A tryptophan is the most distinctive residue of this site on flavodoxin from Vibrionaceae. With an isoleucine and a leucine from the same helix, it forms a hydrophobic patch, and neighbouring helices and loops add a mix of polar and nonpolar groups.

The target sequence is: MINQPDVAAIKNQWLFDQVNVEFPTEESLQGRDLYQKAVVQRSSRPFIELTEEPNLSLLEEVYLVDFHRMTIWFALLQASLWSDKNDQSKVIEFFTQIIYSAPCELYLGFQNGEPVAAGIVTSTSHEILISDIVTLDKNAFGGEDVFTRLLLAKWRANHECNGNVFIEQ

The starting minibinder, 67 residues long, is: GILKRLRRRVAADFLHRYFGPEIVEEYIAVMDDEEKLEKLAEKLAEKAEEKGLPKIDYEFLKDLLID

All structures and changes in binding described here come from computation, not experiment. Each candidate carries substitutions in the template, meaning the best binder so far.

At the start, binder Leu3, Leu6, Arg7 and Val10 gather around target Ile72, with Leu3 also reaching target Trp73. Further along helix 1, binder His16 and Arg17 hydrogen bond to the backbone of target Phe23. Binder Arg9 and Lys51 form salt bridges with target Glu93 and Glu22, respectively.

## Candidate 1

Changing aspartate 67 to asparagine is predicted to weaken binding greatly. Asp67, the binder's last residue, only grazes target Arg69, yet the variant cannot be placed reliably on the target. The amide keeps the shape but drops the charge, so attraction to the arginine may matter, although so faint a contact hardly explains the size of the loss.

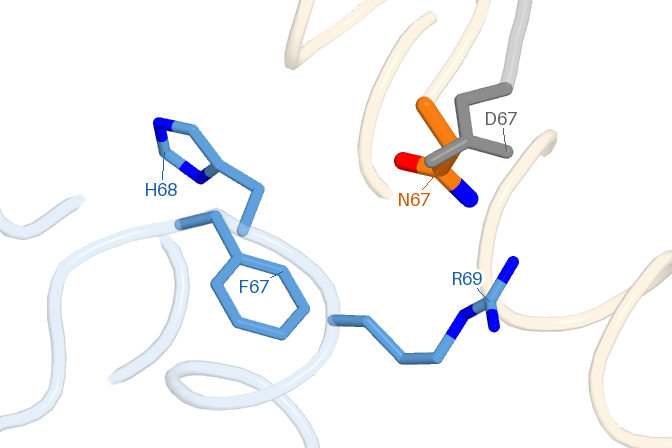
Aspartate 67 to asparagine, with the old side chain in gray, the new one in orange, and target Phe67, His68 and Arg69 in blue. Here and below, any dashes link polar atoms that lie close in one sampled model; the text follows the consensus of the predictions, so the two can differ.

## Candidate 2

With leucine 3 to glutamate and phenylalanine 14 to isoleucine, the modelled interaction gets weaker. In the binder's opening loop, position 3 lets go of target Ile72 and Trp73, and binder Ile2 takes over. In helix 1, Phe14 rests against target Gln97 and Ile99, whereas the smaller Ile14 only skims the surface, and binder Ile56 now meets Ile99. Loss of the ring is a plausible cause, but it is not tested alone.

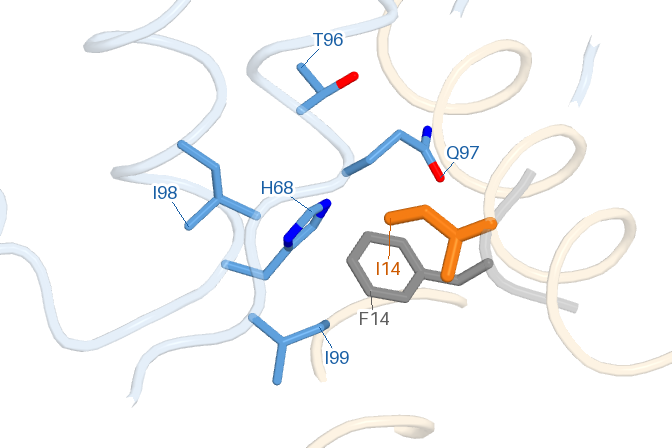
Phenylalanine 14 to isoleucine, near target His68, Thr96, Gln97 and Ile99.

## Candidate 3

Arginine 7 to tyrosine gives a poorer predicted binder. The new ring in helix 1 keeps the contact with target Ile72, lies against target Arg69 and hydrogen bonds to target Trp73. Further packing appears elsewhere, so the contacts do not account for the decline.

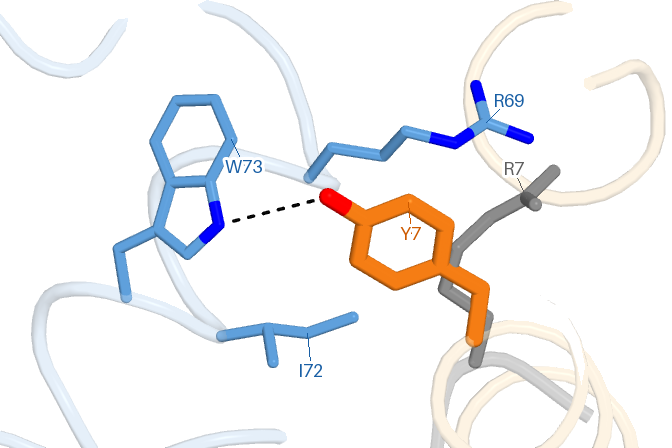
Arginine 7 to tyrosine, beside target Arg69, Ile72 and Trp73.

## Candidate 4

Together, leucine 6 to glutamate and arginine 9 to valine are predicted to be severely damaging. In the template's helix 1, Leu6 sits on target Ile72 and Leu76 while Arg9 pairs with target Glu93. No dependable binding mode emerges for the variant. Putting a charge on a hydrophobic patch and removing a salt bridge could both contribute.

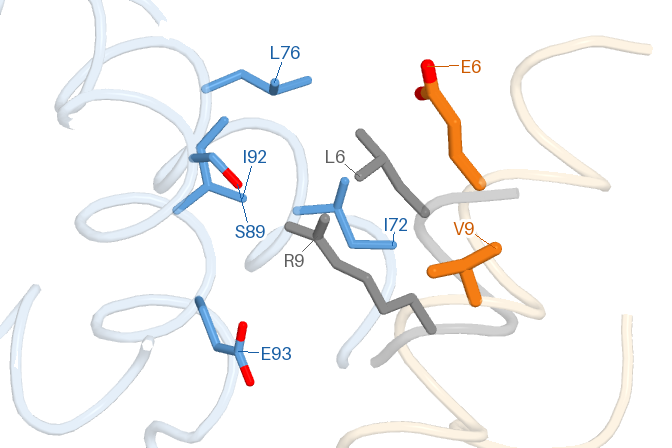
Leucine 6 to glutamate and arginine 9 to valine, with target Ile72, Leu76 and Glu93.

## Candidate 5

The predicted effect of phenylalanine 60 to histidine with aspartate 67 to serine is negative. Both positions remain marginal, the first near target Ile99 and the second near target Arg69. Some packing is gained elsewhere, but binder Val10 slips off target Ile72, and binder His16 stops packing against target Phe23. The cost may therefore be indirect, through the seating of helix 1.

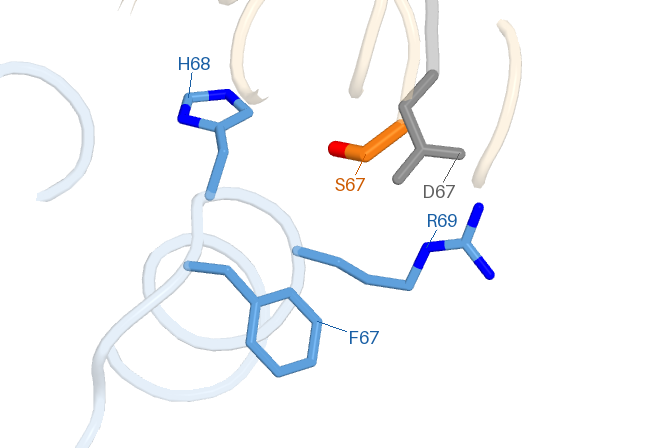
Aspartate 67 to serine, near target Phe67, His68 and Arg69.

## Candidate 6

On its own, arginine 9 to leucine makes the modelled interaction much weaker. Leucine cannot replace the salt bridge to target Glu93, and the binder's placement becomes uncertain. Since leucine suits helices well, the likelier problem is the missing long, charged side chain, a reading that also fits the valine in candidate 4.

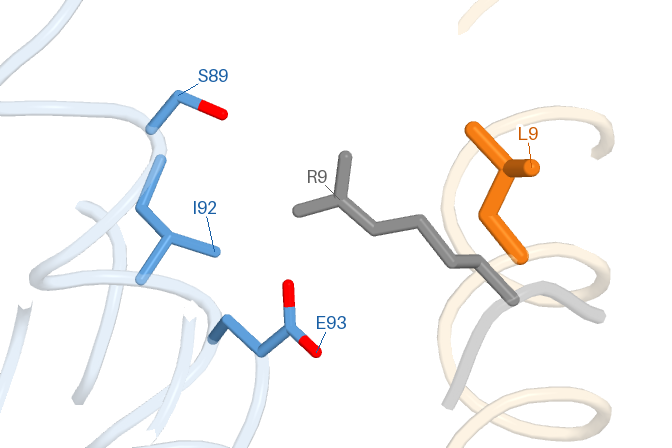
Arginine 9 to leucine, facing target Ser89, Ile92 and Glu93.

## Candidate 7

Combining lysine 55 to asparagine with aspartate 63 to glutamate is predicted to weaken binding. Binder loop position 55 still touches target Ile99. In helix 4, the longer Glu63 trades a hydrogen bond to target His68 for contact with target Phe67, and binder Val10 leaves target Ile72. These losses may outweigh new packing by binder Tyr18 and Ile56, though neither substitution can be singled out.

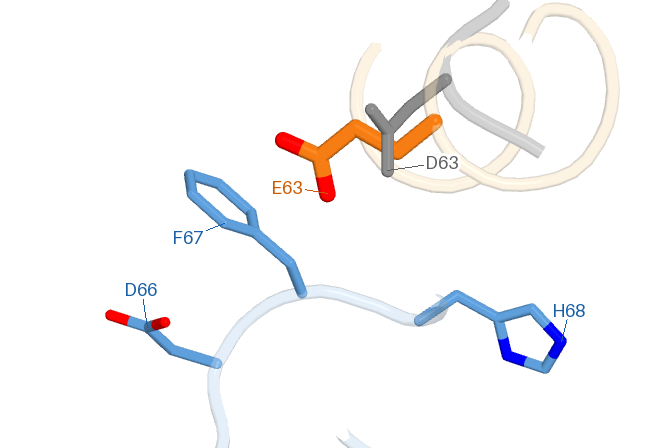
Aspartate 63 to glutamate, beside target Asp66, Phe67 and His68.

## Candidate 8

Aspartate 67 to methionine yields a poorer predicted binder. Methionine brushes target Arg69 as lightly as aspartate does, and packing added elsewhere does not compensate. Asparagine, serine and methionine all remove this side chain's negative charge, which suggests that a loose electrostatic attraction is useful here.

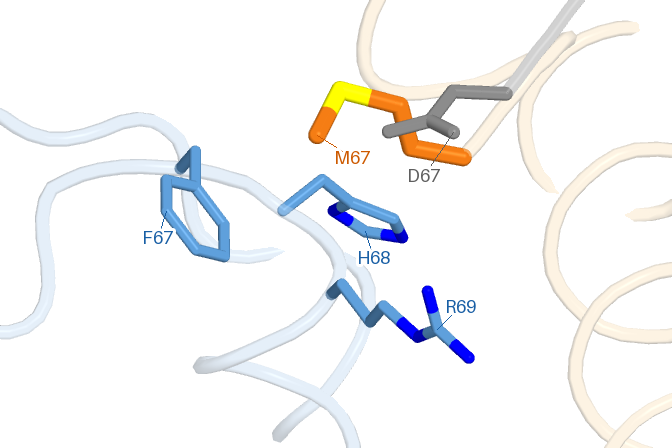
Aspartate 67 to methionine, with target Phe67, His68 and Arg69.

## Candidate 9

The modelled interaction gets far weaker with arginine 17 to leucine and lysine 51 to asparagine. Binder Arg17 hydrogen bonds to the backbones of target Gln18 and Gln97 and to the Gln97 side chain, while Lys51 in helix 3 pairs with target Glu22. The variant has no trustworthy bound structure. A leucine side chain cannot hydrogen bond and asparagine has no charge, so two polar anchors are probably lost at once.

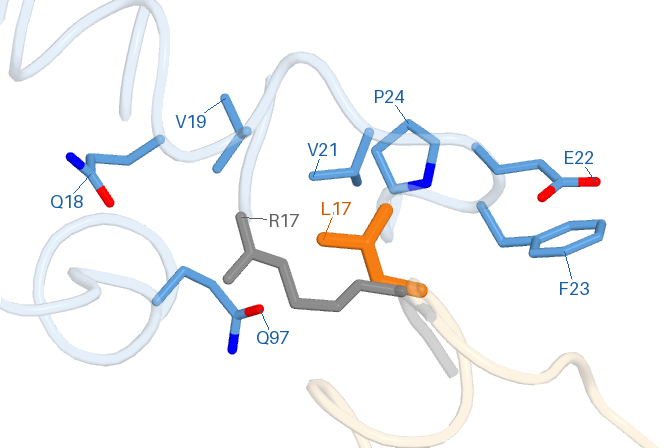
Arginine 17 to leucine, laid onto the template's pose among target Gln18, Val21, Phe23 and Gln97.

## Candidate 10

Leucine 6 to valine plus leucine 64 to asparagine has a strongly negative predicted effect. Binder Leu6 covers target Ile72 and Leu76, and Leu64 in helix 4 leans on target His68. Without them, the complex is not modelled with confidence. Valine may be too short and asparagine too polar, but their shares cannot be separated.

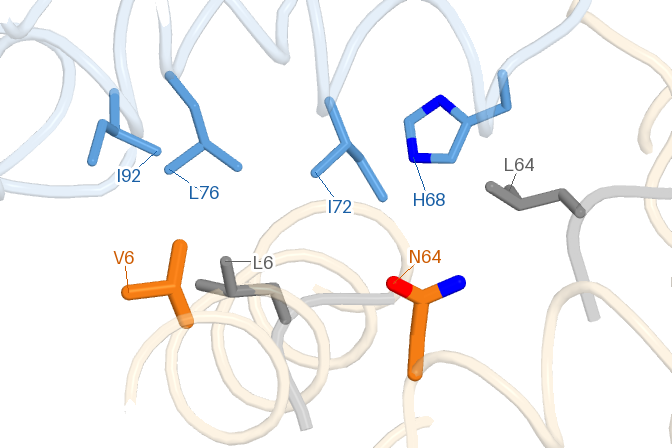
Leucine 6 to valine and leucine 64 to asparagine, with target His68, Ile72 and Leu76.

## Candidate 11

Phenylalanine 19 to tryptophan with aspartate 63 to asparagine is predicted to be damaging. The larger ring in helix 1 still makes only glancing contact with target Phe23. Binder Asn63 loses the hydrogen bond to target His68, perhaps because an amide is a weaker acceptor than a carboxylate, though the tryptophan's bulk could also be responsible.

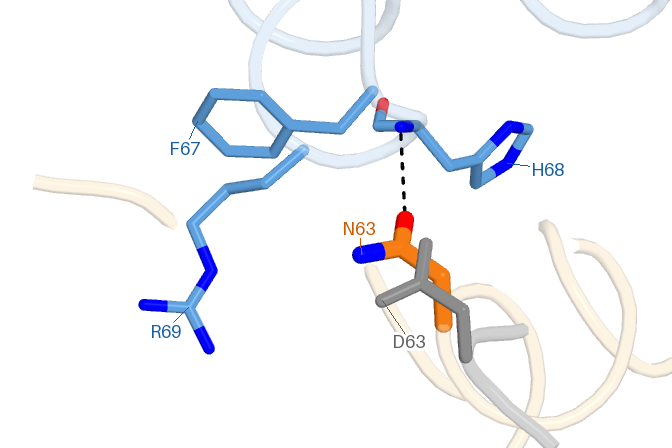
Aspartate 63 to asparagine, near target Phe67, His68 and Arg69.

## Candidate 12

Leucine 3 to glutamate with alanine 41 to glycine is predicted to strengthen binding. Binder Glu3 gives up target Ile72 and Trp73, and binder Ile2 covers both, along with target Arg69, so the patch keeps a hydrophobic partner. Binder Arg7 also comes off Ile72. Position 41, in helix 3, has no lasting target contact before or after.

Candidate 2 shares Glu3, so the opposite outcomes point to a cost of Ile14 there, a benefit of Gly41 here, or both. This candidate becomes the template.

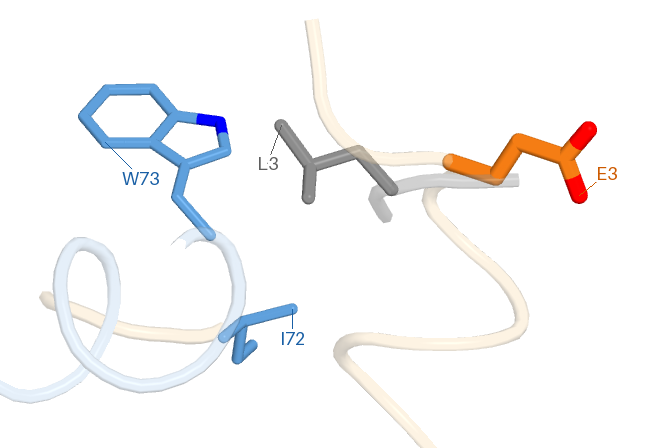
Leucine 3 to glutamate, beside target Ile72 and Trp73.

## Candidate 13

Changing lysine 51 to asparagine and leucine 65 to glutamate gives a much poorer predicted binder. The salt bridge to target Glu22 disappears, as does the light touch of helix 4's Leu65 on target Arg69. Binder Asp13 and Pro54 also lose their packing against target Glu93 and Ile99, respectively. Candidate 9 likewise carries Asn51 and fares badly, which implicates the salt bridge without isolating it.

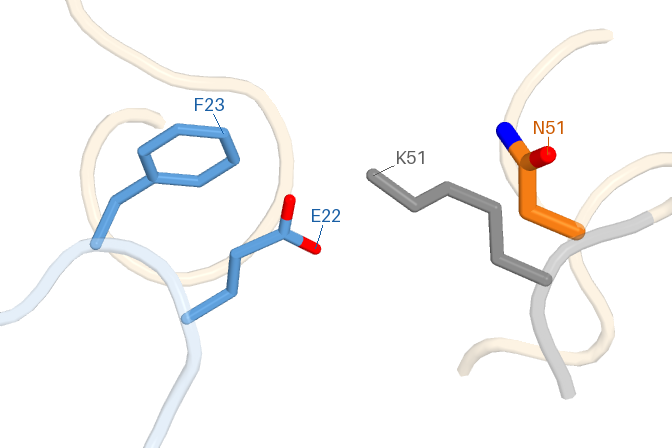
Lysine 51 to asparagine, near target Glu22 and Phe23.

## Candidate 14

With leucine 6 to phenylalanine, the modelled interaction gets weaker. The ring keeps target Ile72 but meets target Ile92 instead of Leu76, and binder Ile2 loses touch with target Arg69. Taken with the glutamate and valine variants, this suggests that the position depends on leucine's shape as well as its hydrophobicity.

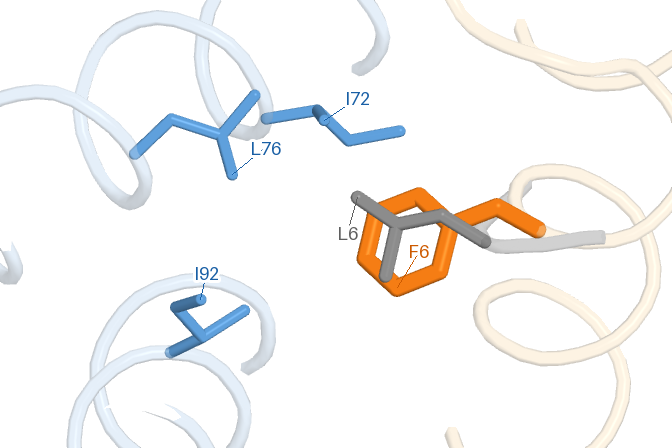
Leucine 6 to phenylalanine, among target Ile72, Leu76 and Ile92.

## Candidate 15

Isoleucine 66 to lysine has a negative predicted effect. This position in the binder's tail keeps its backbone hydrogen bond to target Arg69, but binder Ile2 separates from that arginine and binder Asp13 stops packing against target Glu93. A new positive charge near Arg69 may be unfavorable, in keeping with the apparent preference for aspartate at binder position 67.

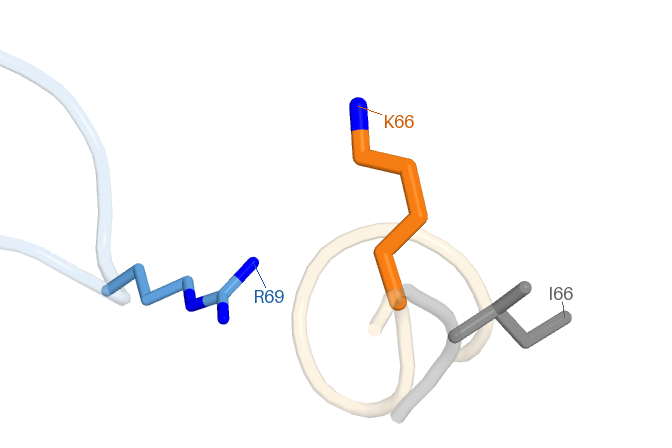
Isoleucine 66 to lysine, next to target Arg69.

## Candidate 16

Arginine 17 to asparagine gives a better predicted binder. The shorter residue gives up hydrogen bonds to the backbones of target Gln18 and Gln97 and gains one to the backbone of target Thr25. It retains the contact with target Val21, the backbone pairing with target Phe23 and a hydrogen bond to Gln97, while binder Tyr18 reaches target Ile99. A compact amide seems to fit this target loop while offering polar groups that leucine lacks. Asn17 is carried into the template.

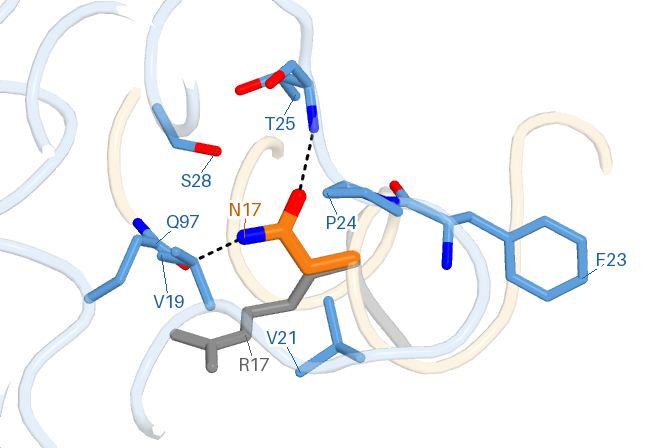
Arginine 17 to asparagine, with target Val21, Phe23, Thr25 and Gln97.

## Candidate 17

Together, arginine 7 to leucine and tyrosine 18 to histidine are predicted to be advantageous. In the template, binder Arg7 lies against target Arg69, bringing positive charges close, and leucine keeps the contact without the charge. Binder His18 stays on target Val21 but no longer reaches target Ile99.

Nearby, binder Asn17 switches its hydrogen bond from target Gln97 to Ser28 and meets target Pro24, and binder Arg9 gains a hydrogen bond to target Ser89. Binder Phe14 and Pro54 lose some packing. Relief of repulsion may help, but the uncharged tyrosine at position 7 does not help the starting design, so shape, context or His18 probably matters too. Both substitutions join the template.

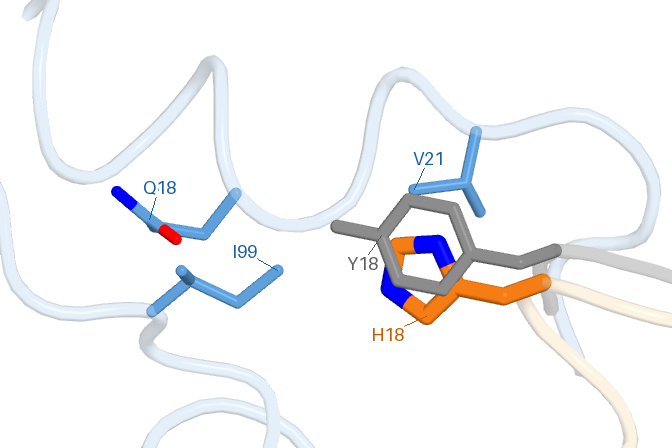
Tyrosine 18 to histidine, near target Gln18, Val21 and Ile99.

## Candidate 18

Aspartate 13 to serine with histidine 16 to tyrosine is predicted to weaken binding sharply. Binder Ser13 removes a negative charge beside target Glu93 and hydrogen bonds to target Gln97, both apparently favorable. Binder Tyr16 still lies against target Phe23 and Thr25 but lacks histidine's hydrogen bond to the Phe23 backbone. That loss is the most visible suspect, although neither substitution is tested alone.

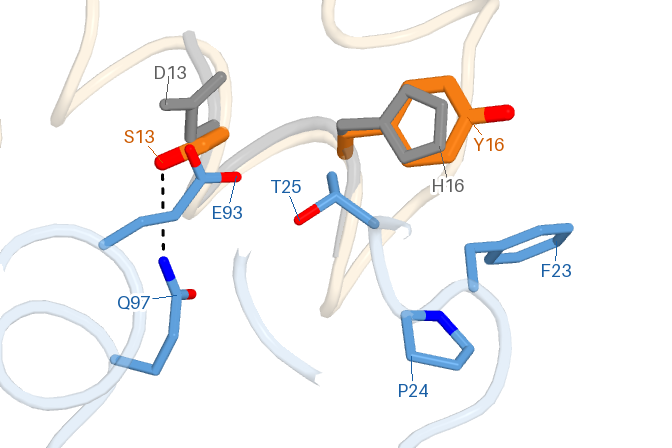
Aspartate 13 to serine and histidine 16 to tyrosine, with target Phe23, Thr25, Glu93 and Gln97.

## The resulting design

Candidate 17 is the best overall and a far better predicted binder than the starting design, with a confidently modelled interface. It carries Glu3, Leu7, Asn17, His18 and Gly41.

Its sequence is: GIEKRLLRRVAADFLHNHFGPEIVEEYIAVMDDEEKLEKLGEKLAEKAEEKGLPKIDYEFLKDLLID

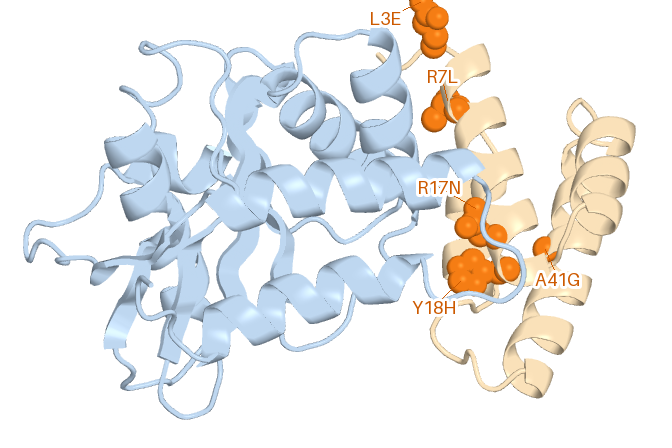
The whole final complex, with the target in pale blue, the binder in pale orange and side chains that differ from the start as orange spheres.

## What this target wants

The predictions favor aliphatic side chains against the target helix bearing Arg69, Ile72, Trp73 and Leu76, supplied by binder Ile2, Leu6, Leu7 and Val10. Further along helix 1, they favor the ring of Phe14 against target Gln97 and Ile99, then compact hydrogen bonding residues, His16 and Asn17, along the target stretch from Val21 to Ser28. Binder Lys55 and Ile56 on target Ile99, and binder Asp63 and Leu64 on target Phe67 and His68, complete the interface.

The favored binder charges are Arg9 near target Ser89 and Glu93, Asp67 near target Arg69 and, judging from paired substitutions only, Lys51 opposite target Glu22. The predictions argue against removing these charges, placing aromatic rings at binder positions 6 or 7, adding positive charge beside target Arg69, or sacrificing hydrogen bonds to the target's Phe23 backbone. Extra contacts alone do not reliably make a better predicted binder.